# Antibody variants against a Parcubacteria nucleotidyltransferase domain protein

The target was a polymerase beta nucleotidyltransferase domain-containing protein from the Parcubacteria group. The site combined its N-terminal segment, a nearby loop and a helical surface of mixed acidic and nonpolar side chains.

Target sequence: MKKPLIIAFGSQVSGIATPASDFDFGVLEKNPLSLADRVAISEHISKKLKLNEDKIDLVDLSSASPLLGFQVAKNGKLIDGERFDFIRFKVRAFKNYADTAKFRRLREKIMLKNHLSRRISVPRKNR

Starting antibody Fv: VH: EVQLVQSGAEVKKPGSSVKVSCKASGGTFSHTAISWVRQAPGQGLEWMGAIFVAYDTENYAQKFQGRVTITADESTSTAYMELSSLRSEDTAVYYCARRLLGLIPLDYWGQGTLVTVSS VL: NFMLTQPHSVSESPGKTVTISCTRSSGSIGSGYVQWYQQRPGSAPTTVIYEDNKRPSGVPDRFSGSIDSSSNSASLTISGLKTEDEADYYCQSLGTSGRTTIFGGGTKLTVL

Computed backbone of the complex, before any changes:
């Protein structure tokens, strides 16, 4: 990856944004972002897109959950970085989501089985 | 291999400006912040400012705000520092140093550029 | 922002141990990472400690770093002192806003 990626996603990209909504951006760097890095990237996005820094929400894509990575890959729009690197990011995010889907389905089956056996219906919260 | 090579020594008159270059090798320039640090003869290190290369975001020490401009050219992997309204106390060795984003130290330093301000 | 204060000079004999202090004037020393740089005459600085107590590859394990919240300071300790350790040493930390970098005033280490 020659340049970092900045990808807009969330309600502003999907068309469901409200005036109070934050603007979500995924950032992919070689290393997890430090405080200094986050400050610099927020200033850059603010200047580039003419947004208030207080409304900018950064997500470090190097540590994103499989679901979040998939949503950014599926619905995100490239703001900065090379298109080839964005395609590579999407391929990895889709693969990671697919590779972990069997664990999510297995967990759902286990949770449903426990609910039907009424082990989950005895609330731990009433203890 | 990462290497930072700076432009050569300069002799300047008071009131003029100087622009020092810092060419990076090693293929990671866009993932770095480049700091400029000066050292007057017999004195300590003084941070002047930095640029986050890919984000074109600059931060300056308050002392230099308004006199220093730090820029980067990703196509040539070169950072620049320009200091205006030069005074004799600006006589120093000027270093560029890089930080890889996500890491903490200034891990590679240029060889330094002596700027002498005299009439 | 804050200042990082170092002794102007320290000296010690070969084979002995020296400690160089770096005291932070405001805010906690533990809120930022402390780096230590070695500078030999005529040369650019090099990193000997980063993130308070970590050594880059190639730095001998006789170099160690620590922080002390009670004195609000960081320390660089060099054991088994060698003549090649004679240099200037600078501590460094990130400024409170995350936007600036703060260096200590530097310490000249003399090895007698």
């Amino acid at each position: 990856m020659k340049k970092p990626l900045i990808i807009a996603f969330g309600s502003q990209v999907s068309g469901i944004a409200t005036p109070a909504s934050d603007f979500d951006f995924g950032v992919l760097e070689k290393n997890p972002l430090s405080l200094a890095d986050r400050v610099a990237i927020s200033e850059h996005i603010s200047k580039k897109l003419k947004l208030n820094e207080d409304k900018i929400d950064l997500v470090d894509l190097s540590s994103a959950s499989p679901l979040l990575g998939f949503q950014v890959a599926k619905n995100g729009k490239l703001i900065d970085g090379e298109r080839f690197d964005f395609i590579r990011f999407k391929v990895r995010a889709f693969k990671n989501y697919a590779d972990t889907a069997k664990f999510r389905r297995l967990r759902e089956k286990i949770m449903l089985k426990n609910h039907l056996s009424r082990r989950i219906s005895v609330p731990r919260k009433n203890r | 291999e990462v290497q930072l090579v700076q432009s050569g020594a300069e002799v300047k008159k008071p009131g003029s400006s100087v622009k020092v270059s810092c060419k990076a090798s090693g293929g990671t320039f866009s993932h770095t912040a480049i700091s400029w640090v000066r050292q007057a003869p017999g004195q300590g290190l003084e941070w002047m400012g930095a640029i986050f290369v890919a984000y074109d975001t600059e931060n300056y020490a308050q002392k230099f705000q308004g006199r220093v401009t730090i820029t980067a050219d990703e196509s040539t992997s070169t950072a620049y520092m320009e200091l205006s309204s030069l005074r004799s106390e600006d006589t120093a060795v000027y270093y560029c140093a890089r930080r890889l984003l996500g890491l903490i130290p200034l891990d590679y330093w240029g060889q330094g550029t002596l700027v002498t301000v005299s009439s | 922002n804050f200042m990082l204060t170092q002794p102007h000079s320290v000296s010690e004999s070969p084979g002995k141990t020296v400690t160089i202090s770096c005291t932070r004037s405001s805010g906690s020393i533990g809120s930022g990472y402390v780096q230590w740089y070695q500078q030999r005459p005529g040369s650019a600085p090099t990193t000997v400690i980063y993130e308070d107590n970590k050594r880059p590859s190639g730095v001998p394990d006789r170099f160690s770093g620590s922080i002390d919240s009670s004195s609000n300071s960081a320390s660089l300790t060099i054991s088994g002192l060698k003549t090649e350790d004679e240099a200037d040493y600078y501590c460094q930390s990130l400024g409170t806003s995350g936007r600036t970098t703060i260096f200590g005033g530097g310490t000249k280490l003399t090895v007698l």

Numbering is sequential along each chain, with no antibody scheme applied. All structures and binding outcomes here were computed predictions, not measurements. Each candidate was built on and compared with the reference, meaning the best design up to that point.

## Heavy-chain tyrosine 55 to phenylalanine and glutamate 58 to threonine

Bearing these substitutions, the binder was predicted to bind more strongly. Heavy-chain Tyr55 had sat among target Pro4, Ile6, Ile41 and His44 and hydrogen-bonded to target Glu29. Phenylalanine kept the packing and gave up the Glu29 bond, which suggested that this largely nonpolar patch did not need the hydroxyl.

Heavy-chain position 58, also in CDR-H2, made no lasting contact before or after. Removing its charge near an acidic surface might still have helped, so neither edit could take sole credit. Both entered the reference.

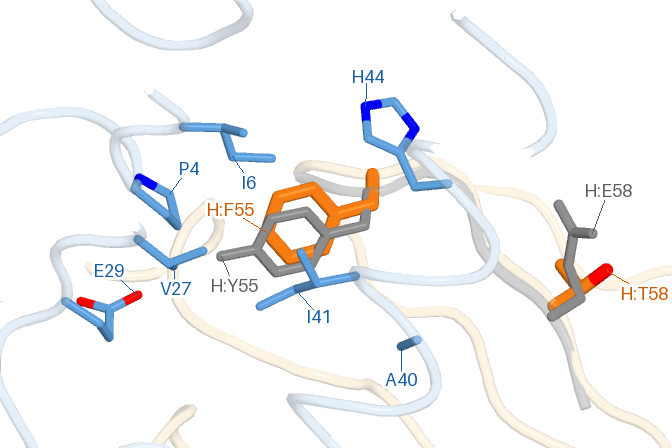
Heavy-chain tyrosine 55 to phenylalanine and glutamate 58 to threonine, with old side chains gray, new ones orange and target residues, including Pro4, Ile6, Glu29, Ile41 and His44, blue. The close-ups each come from a single predicted structure, whose polar contacts are dashed; a bond that most other predictions lack is treated as absent in the text.

## Heavy-chain threonine 57 to valine and light-chain arginine 99 to asparagine

In this mutant, predicted binding was greatly diminished. Light-chain Arg99 in CDR-L3 had formed salt bridges with target Glu43 and Glu53 and leaned against Val39. The shorter, neutral asparagine only grazed Val39 and Glu43. Heavy-chain position 57 kept its contact with target Glu43 and traded Ala40 for His44. The lost charge pairing seemed the likelier cause, although the edits were not tested apart.

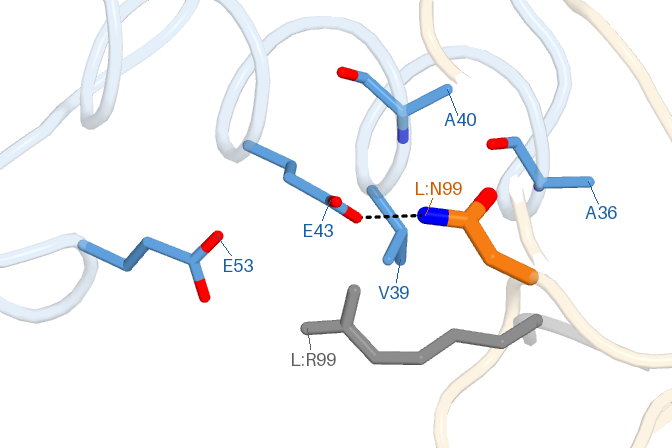
Light-chain arginine 99 to asparagine, with target Val39, Glu43 and Glu53.

## Heavy-chain phenylalanine 52 to valine and proline 105 to histidine

This variant showed improved binding in the prediction. Heavy-chain Phe52 in CDR-H2 had rested against target Ala36 and Ala40, whereas valine just brushed Ala40. Heavy-chain position 105 in CDR-H3 had no persistent target contact as either residue.

Elsewhere, heavy-chain Asn59 gained a hydrogen bond to target Glu43, heavy-chain Arg99 reached target Ala36, and heavy-chain His31 met target Lys30, while some packing against target Val39 and Ala40 disappeared. A smaller side chain or a loop freed of proline may have let the antibody settle differently. Both edits were carried forward.

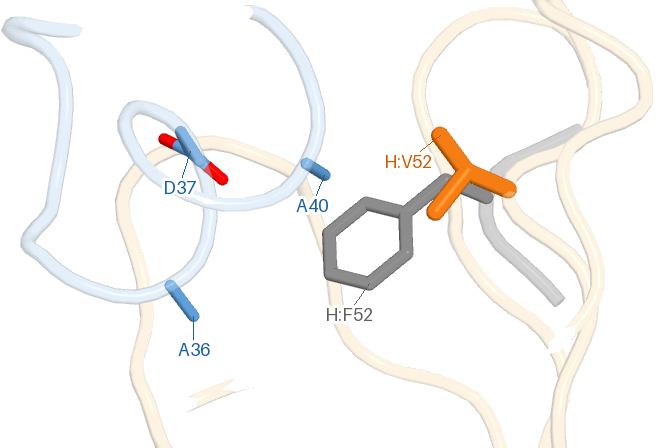
Heavy-chain phenylalanine 52 to valine, with target Ala36, Asp37 and Ala40.

## Heavy-chain asparagine 59 to serine and glycine 102 to alanine

With these edits, the binder was expected to bind far less strongly. In the reference, heavy-chain Asn59 hydrogen-bonded to target Glu43, and the backbone of heavy-chain Gly102 in CDR-H3 bonded to target Asp37. The candidate could not be placed reliably, so its contacts were unknown. Serine may have been too short, or the added methyl group may have crowded the loop.

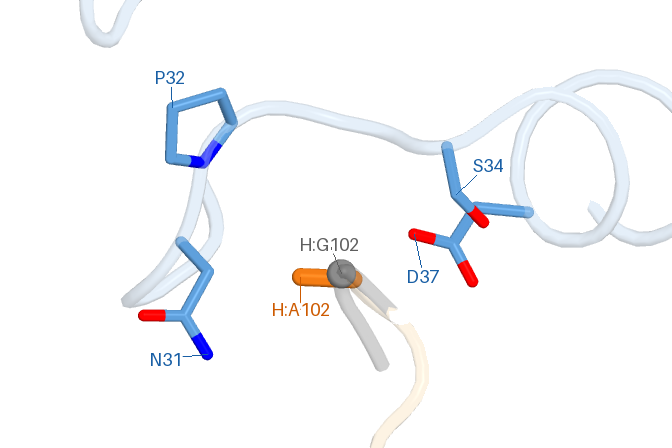
Heavy-chain glycine 102 to alanine, overlaid on the reference pose with target Asn31, Pro32, Ser34 and Asp37.

## Heavy-chain threonine 28 to isoleucine and histidine 31 to phenylalanine

Modelled binding fell sharply for this CDR-H1 mutant. Heavy-chain His31 had hydrogen-bonded to target Glu29 and the Met1 backbone. Phenylalanine lay along the target's N-terminal residues but could form neither bond, and heavy-chain Leu101 also lost contact with target Glu29. Heavy-chain Ile28 met target Lys30 more fully than threonine had. The extra packing apparently could not replace the polar interactions, though the isoleucine may have carried its own cost.

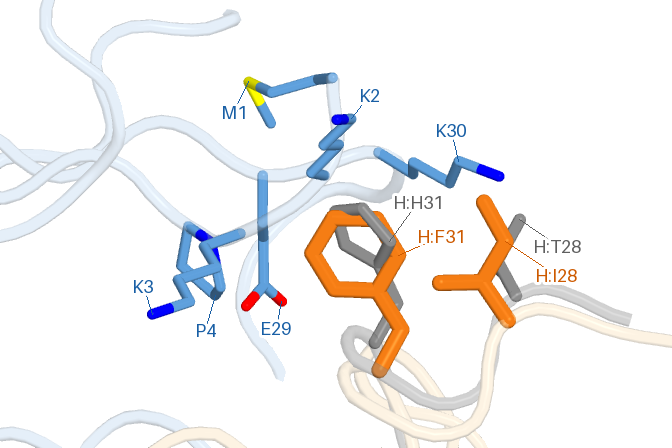
Heavy-chain histidine 31 to phenylalanine and threonine 28 to isoleucine, with target Met1, Lys3, Glu29 and Lys30.

## Heavy-chain glycine 102 to leucine and light-chain tyrosine 33 to phenylalanine

This variant showed much reduced computed binding, and no dependable arrangement of the complex emerged. Light-chain Tyr33 in CDR-L1 had touched target Leu35, a contact phenylalanine could in principle keep. Leucine was the more drastic change, adding bulk where the heavy-chain backbone approached target Asp37, but the pairing left its share uncertain.

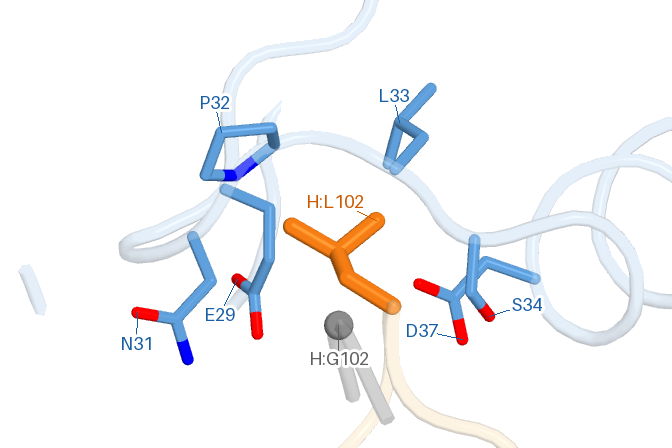
Heavy-chain glycine 102 to leucine, overlaid on the reference pose with target Asn31, Leu33, Ser34 and Asp37.

## Heavy-chain glycine 102 to asparagine and light-chain glycine 98 to methionine

Carrying both substitutions, the binder was predicted to bind much more weakly. Light-chain Gly98 had only skimmed target Val39, while heavy-chain Gly102 supplied the backbone bond to target Asp37. The new binding geometry was unresolved. Glycine allows backbone angles that most residues resist, so either loop could have been distorted.

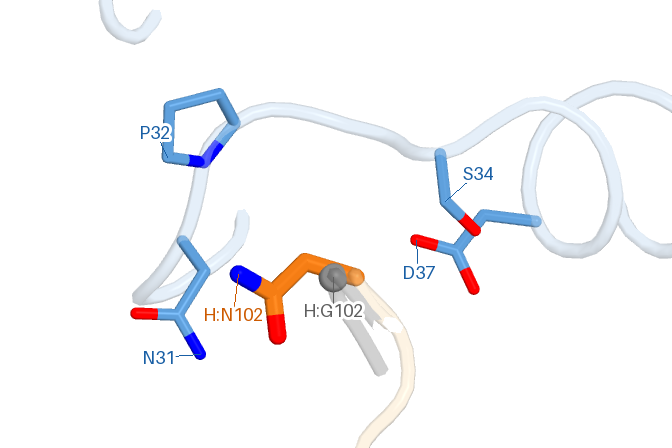
Heavy-chain glycine 102 to asparagine, overlaid on the reference pose with target Asn31, Pro32, Ser34 and Asp37.

## Heavy-chain glycine 102 to valine

In this single mutant, predicted binding was severely diminished. With no trustworthy structure, the fate of the backbone bond to target Asp37 was unknown, but here the loss belonged to one edit. Together with the alanine, leucine and asparagine candidates, it suggested that the position needed glycine's small size or its backbone freedom.

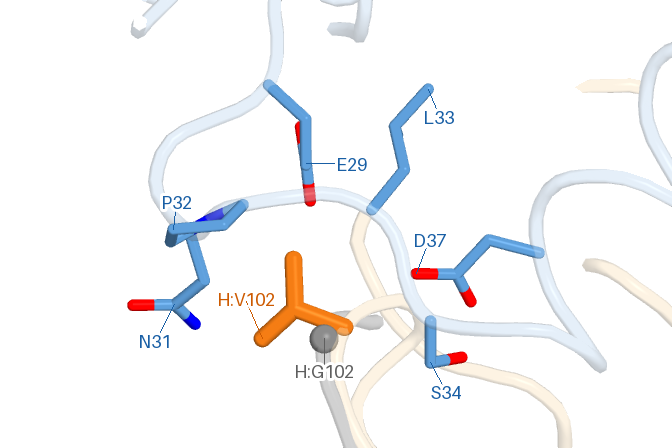
Heavy-chain glycine 102 to valine, overlaid on the reference pose with target Glu29, Asn31, Ser34 and Asp37.

## Heavy-chain leucine 101 to isoleucine and light-chain serine 97 to alanine

This variant showed a large drop in expected binding. Like leucine, heavy-chain Ile101 lay against target Glu29 and Asp37 and made a backbone hydrogen bond to target Asn31. Light-chain position 97 stayed in marginal contact with target Val39. The contacts did not explain the result.

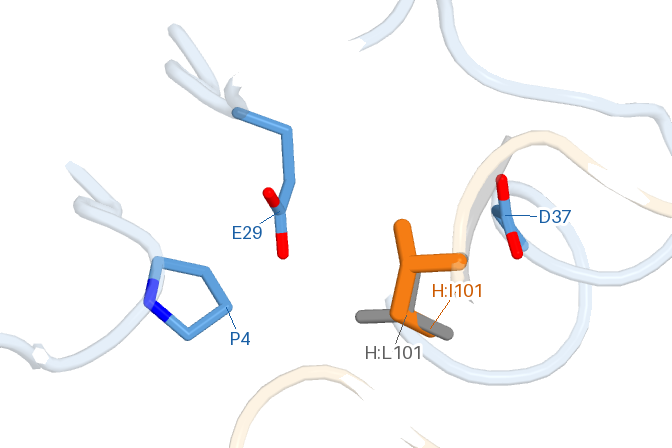
Heavy-chain leucine 101 to isoleucine, with target Pro4, Glu29 and Asp37.

## Heavy-chain histidine 31 to serine and leucine 103 to serine

Bearing the two serines, the binder was computed to bind far less strongly, and its position on the target was uncertain. Heavy-chain Leu103 had bonded to target Ser34 through its backbone, which serine could also offer if the loop held its shape. At heavy-chain position 31, serine was probably too small to bridge target Met1 and Glu29 as histidine had.

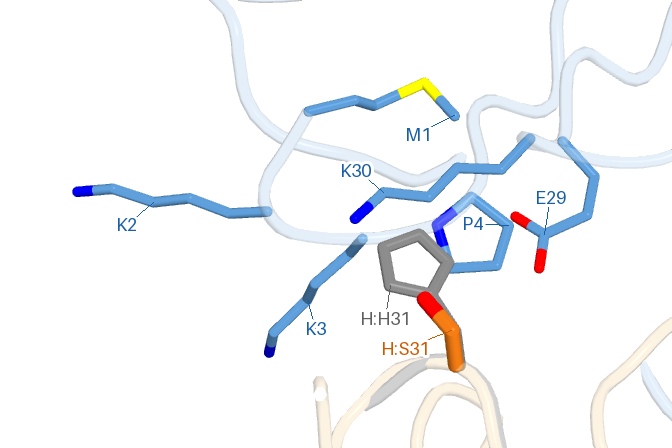
Heavy-chain histidine 31 to serine, overlaid on the reference pose with target Met1, Lys3, Glu29 and Lys30.

## Heavy-chain isoleucine 104 to leucine and light-chain arginine 99 to histidine

For this mutant, modelled binding was much diminished, with no well-defined complex. Heavy-chain Ile104 had rested against target Ser34, and light-chain Arg99 had paired with target Glu43 and Glu53. Histidine is shorter than arginine and mostly neutral, so it plausibly gave up those salt bridges as asparagine had. The heavy-chain edit may also have contributed.

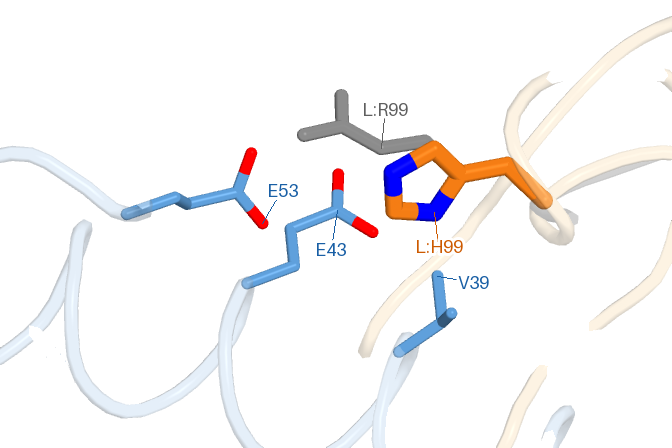
Light-chain arginine 99 to histidine, with target Val39, Glu43 and Glu53.

## Heavy-chain threonine 57 to alanine and glycine 102 to glutamate

This variant showed greatly reduced predicted binding, and its contacts could not be assigned. Heavy-chain Thr57 had touched target Glu43, which alanine might not reach. Glutamate would have brought negative charge near target Asp37, but neutral replacements of the glycine had also fared badly, so crowding or backbone strain was the more general inference.

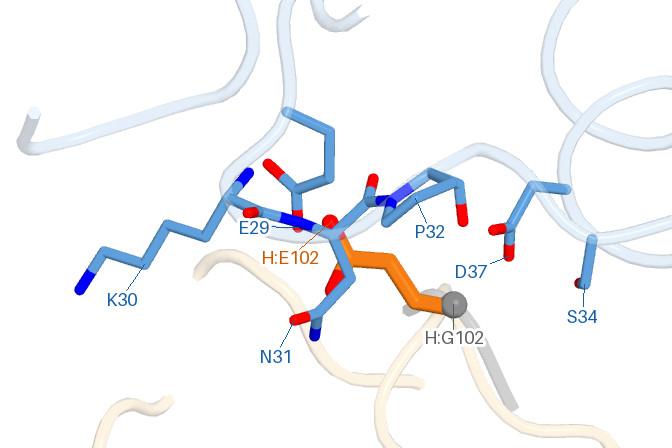
Heavy-chain glycine 102 to glutamate, overlaid on the reference pose with target Glu29, Asn31, Ser34 and Asp37.

## Heavy-chain histidine 31 to asparagine and leucine 103 to arginine

With this pair, the binder was expected to bind far more weakly, and no reliable binding mode was found. Asparagine can hydrogen-bond but may have lacked histidine's reach toward target Met1 and Glu29. Arginine could equally have disturbed the CDR-H3 backbone beside target Ser34.

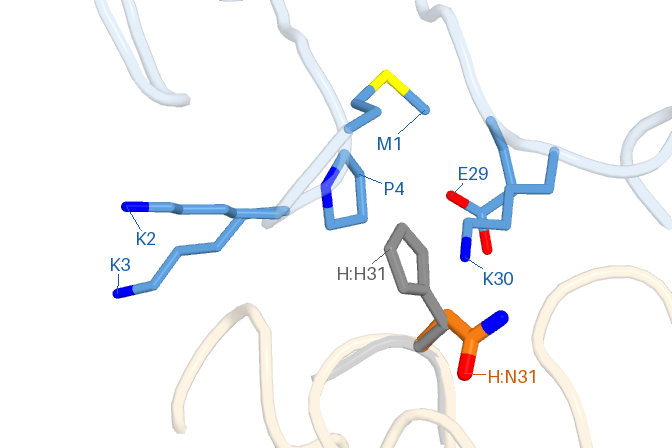
Heavy-chain histidine 31 to asparagine, overlaid on the reference pose with target Met1, Lys3, Glu29 and Lys30.

## Heavy-chain phenylalanine 55 to leucine and light-chain leucine 94 to proline

Computed binding dropped steeply in this mutant, whose placement was too uncertain to interpret. Heavy-chain Phe55 had nestled among target Pro4, Ile6, Ile41 and His44, and light-chain Leu94 had covered target Leu35 and Ala36. Leucine may have underfilled the first patch, proline may have reshaped CDR-L3 over the second, or both.

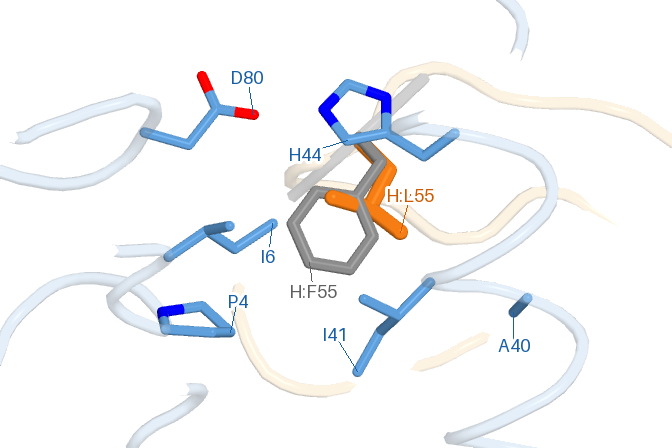
Heavy-chain phenylalanine 55 to leucine, overlaid on the reference pose with target Pro4, Ile6, Ile41 and His44.

## Heavy-chain leucine 101 to methionine

The methionine variant showed improved predicted binding and became the reference. Heavy-chain Met101 kept the packing against target Glu29 and Asp37 and the backbone bond to target Asn31. Heavy-chain Ile104 lost contact with target Ser34, as did light-chain Leu94 with target Ala36, so the contacts did not account for the gain. A flexible, unbranched chain may have fitted better than leucine or isoleucine.

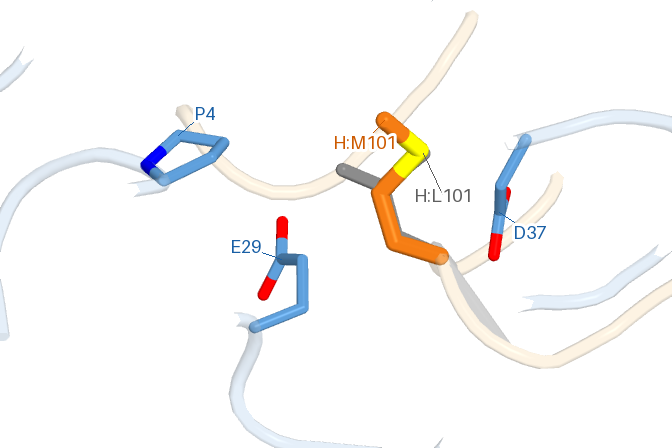
Heavy-chain leucine 101 to methionine, with target Pro4, Glu29 and Asp37.

## The resulting design and what this target wants

The best design overall carried five heavy-chain edits: phenylalanine 52 to valine, tyrosine 55 to phenylalanine, glutamate 58 to threonine, leucine 101 to methionine and proline 105 to histidine. It had a confidently modelled interface and was predicted to bind far better than the start.

Final sequence: VH: EVQLVQSGAEVKKPGSSVKVSCKASGGTFSHTAISWVRQAPGQGLEWMGAIVVAFDTTNYAQKFQGRVTITADESTSTAYMELSSLRSEDTAVYYCARRLMGLIHLDYWGQGTLVTVSS VL: NFMLTQPHSVSESPGKTVTISCTRSSGSIGSGYVQWYQQRPGSAPTTVIYEDNKRPSGVPDRFSGSIDSSSNSASLTISGLKTEDEADYYCQSLGTSGRTTIFGGGTKLTVL

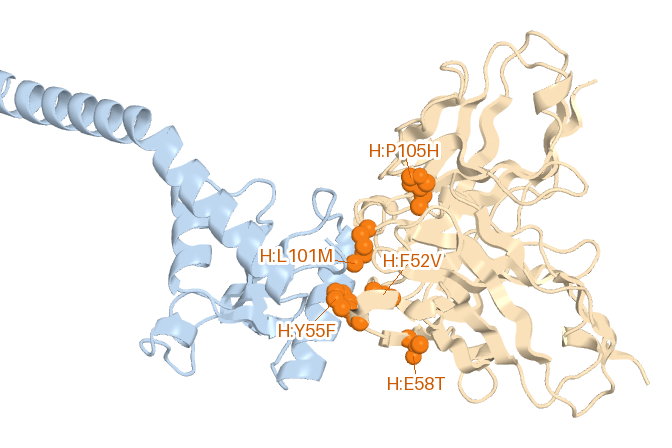
The whole final complex, with the target pale blue, the binder pale orange and side chains that differ from the start as orange spheres.

The predictions favored a CDR-H3 whose backbone hydrogen-bonded to target Asn31, Ser34 and Asp37, with methionine at heavy-chain position 101 and glycine at 102. Only those two preferences rested on single edits. Heavy-chain Arg99, never varied, added a salt bridge to target Asp37.

Paired edits pointed to heavy-chain His31 for hydrogen bonds to target Met1 and Glu29, and to a nonpolar aromatic ring at heavy-chain position 55 for the patch around target Ile6 and Ile41. They also favored the long, positive light-chain Arg99 opposite target Glu43 and Glu53, while a modest valine sufficed at heavy-chain position 52.

The predictions argued most clearly against adding a side chain at heavy-chain position 102. More tentatively, they disfavored trading the polar anchors for extra packing or for shorter side chains.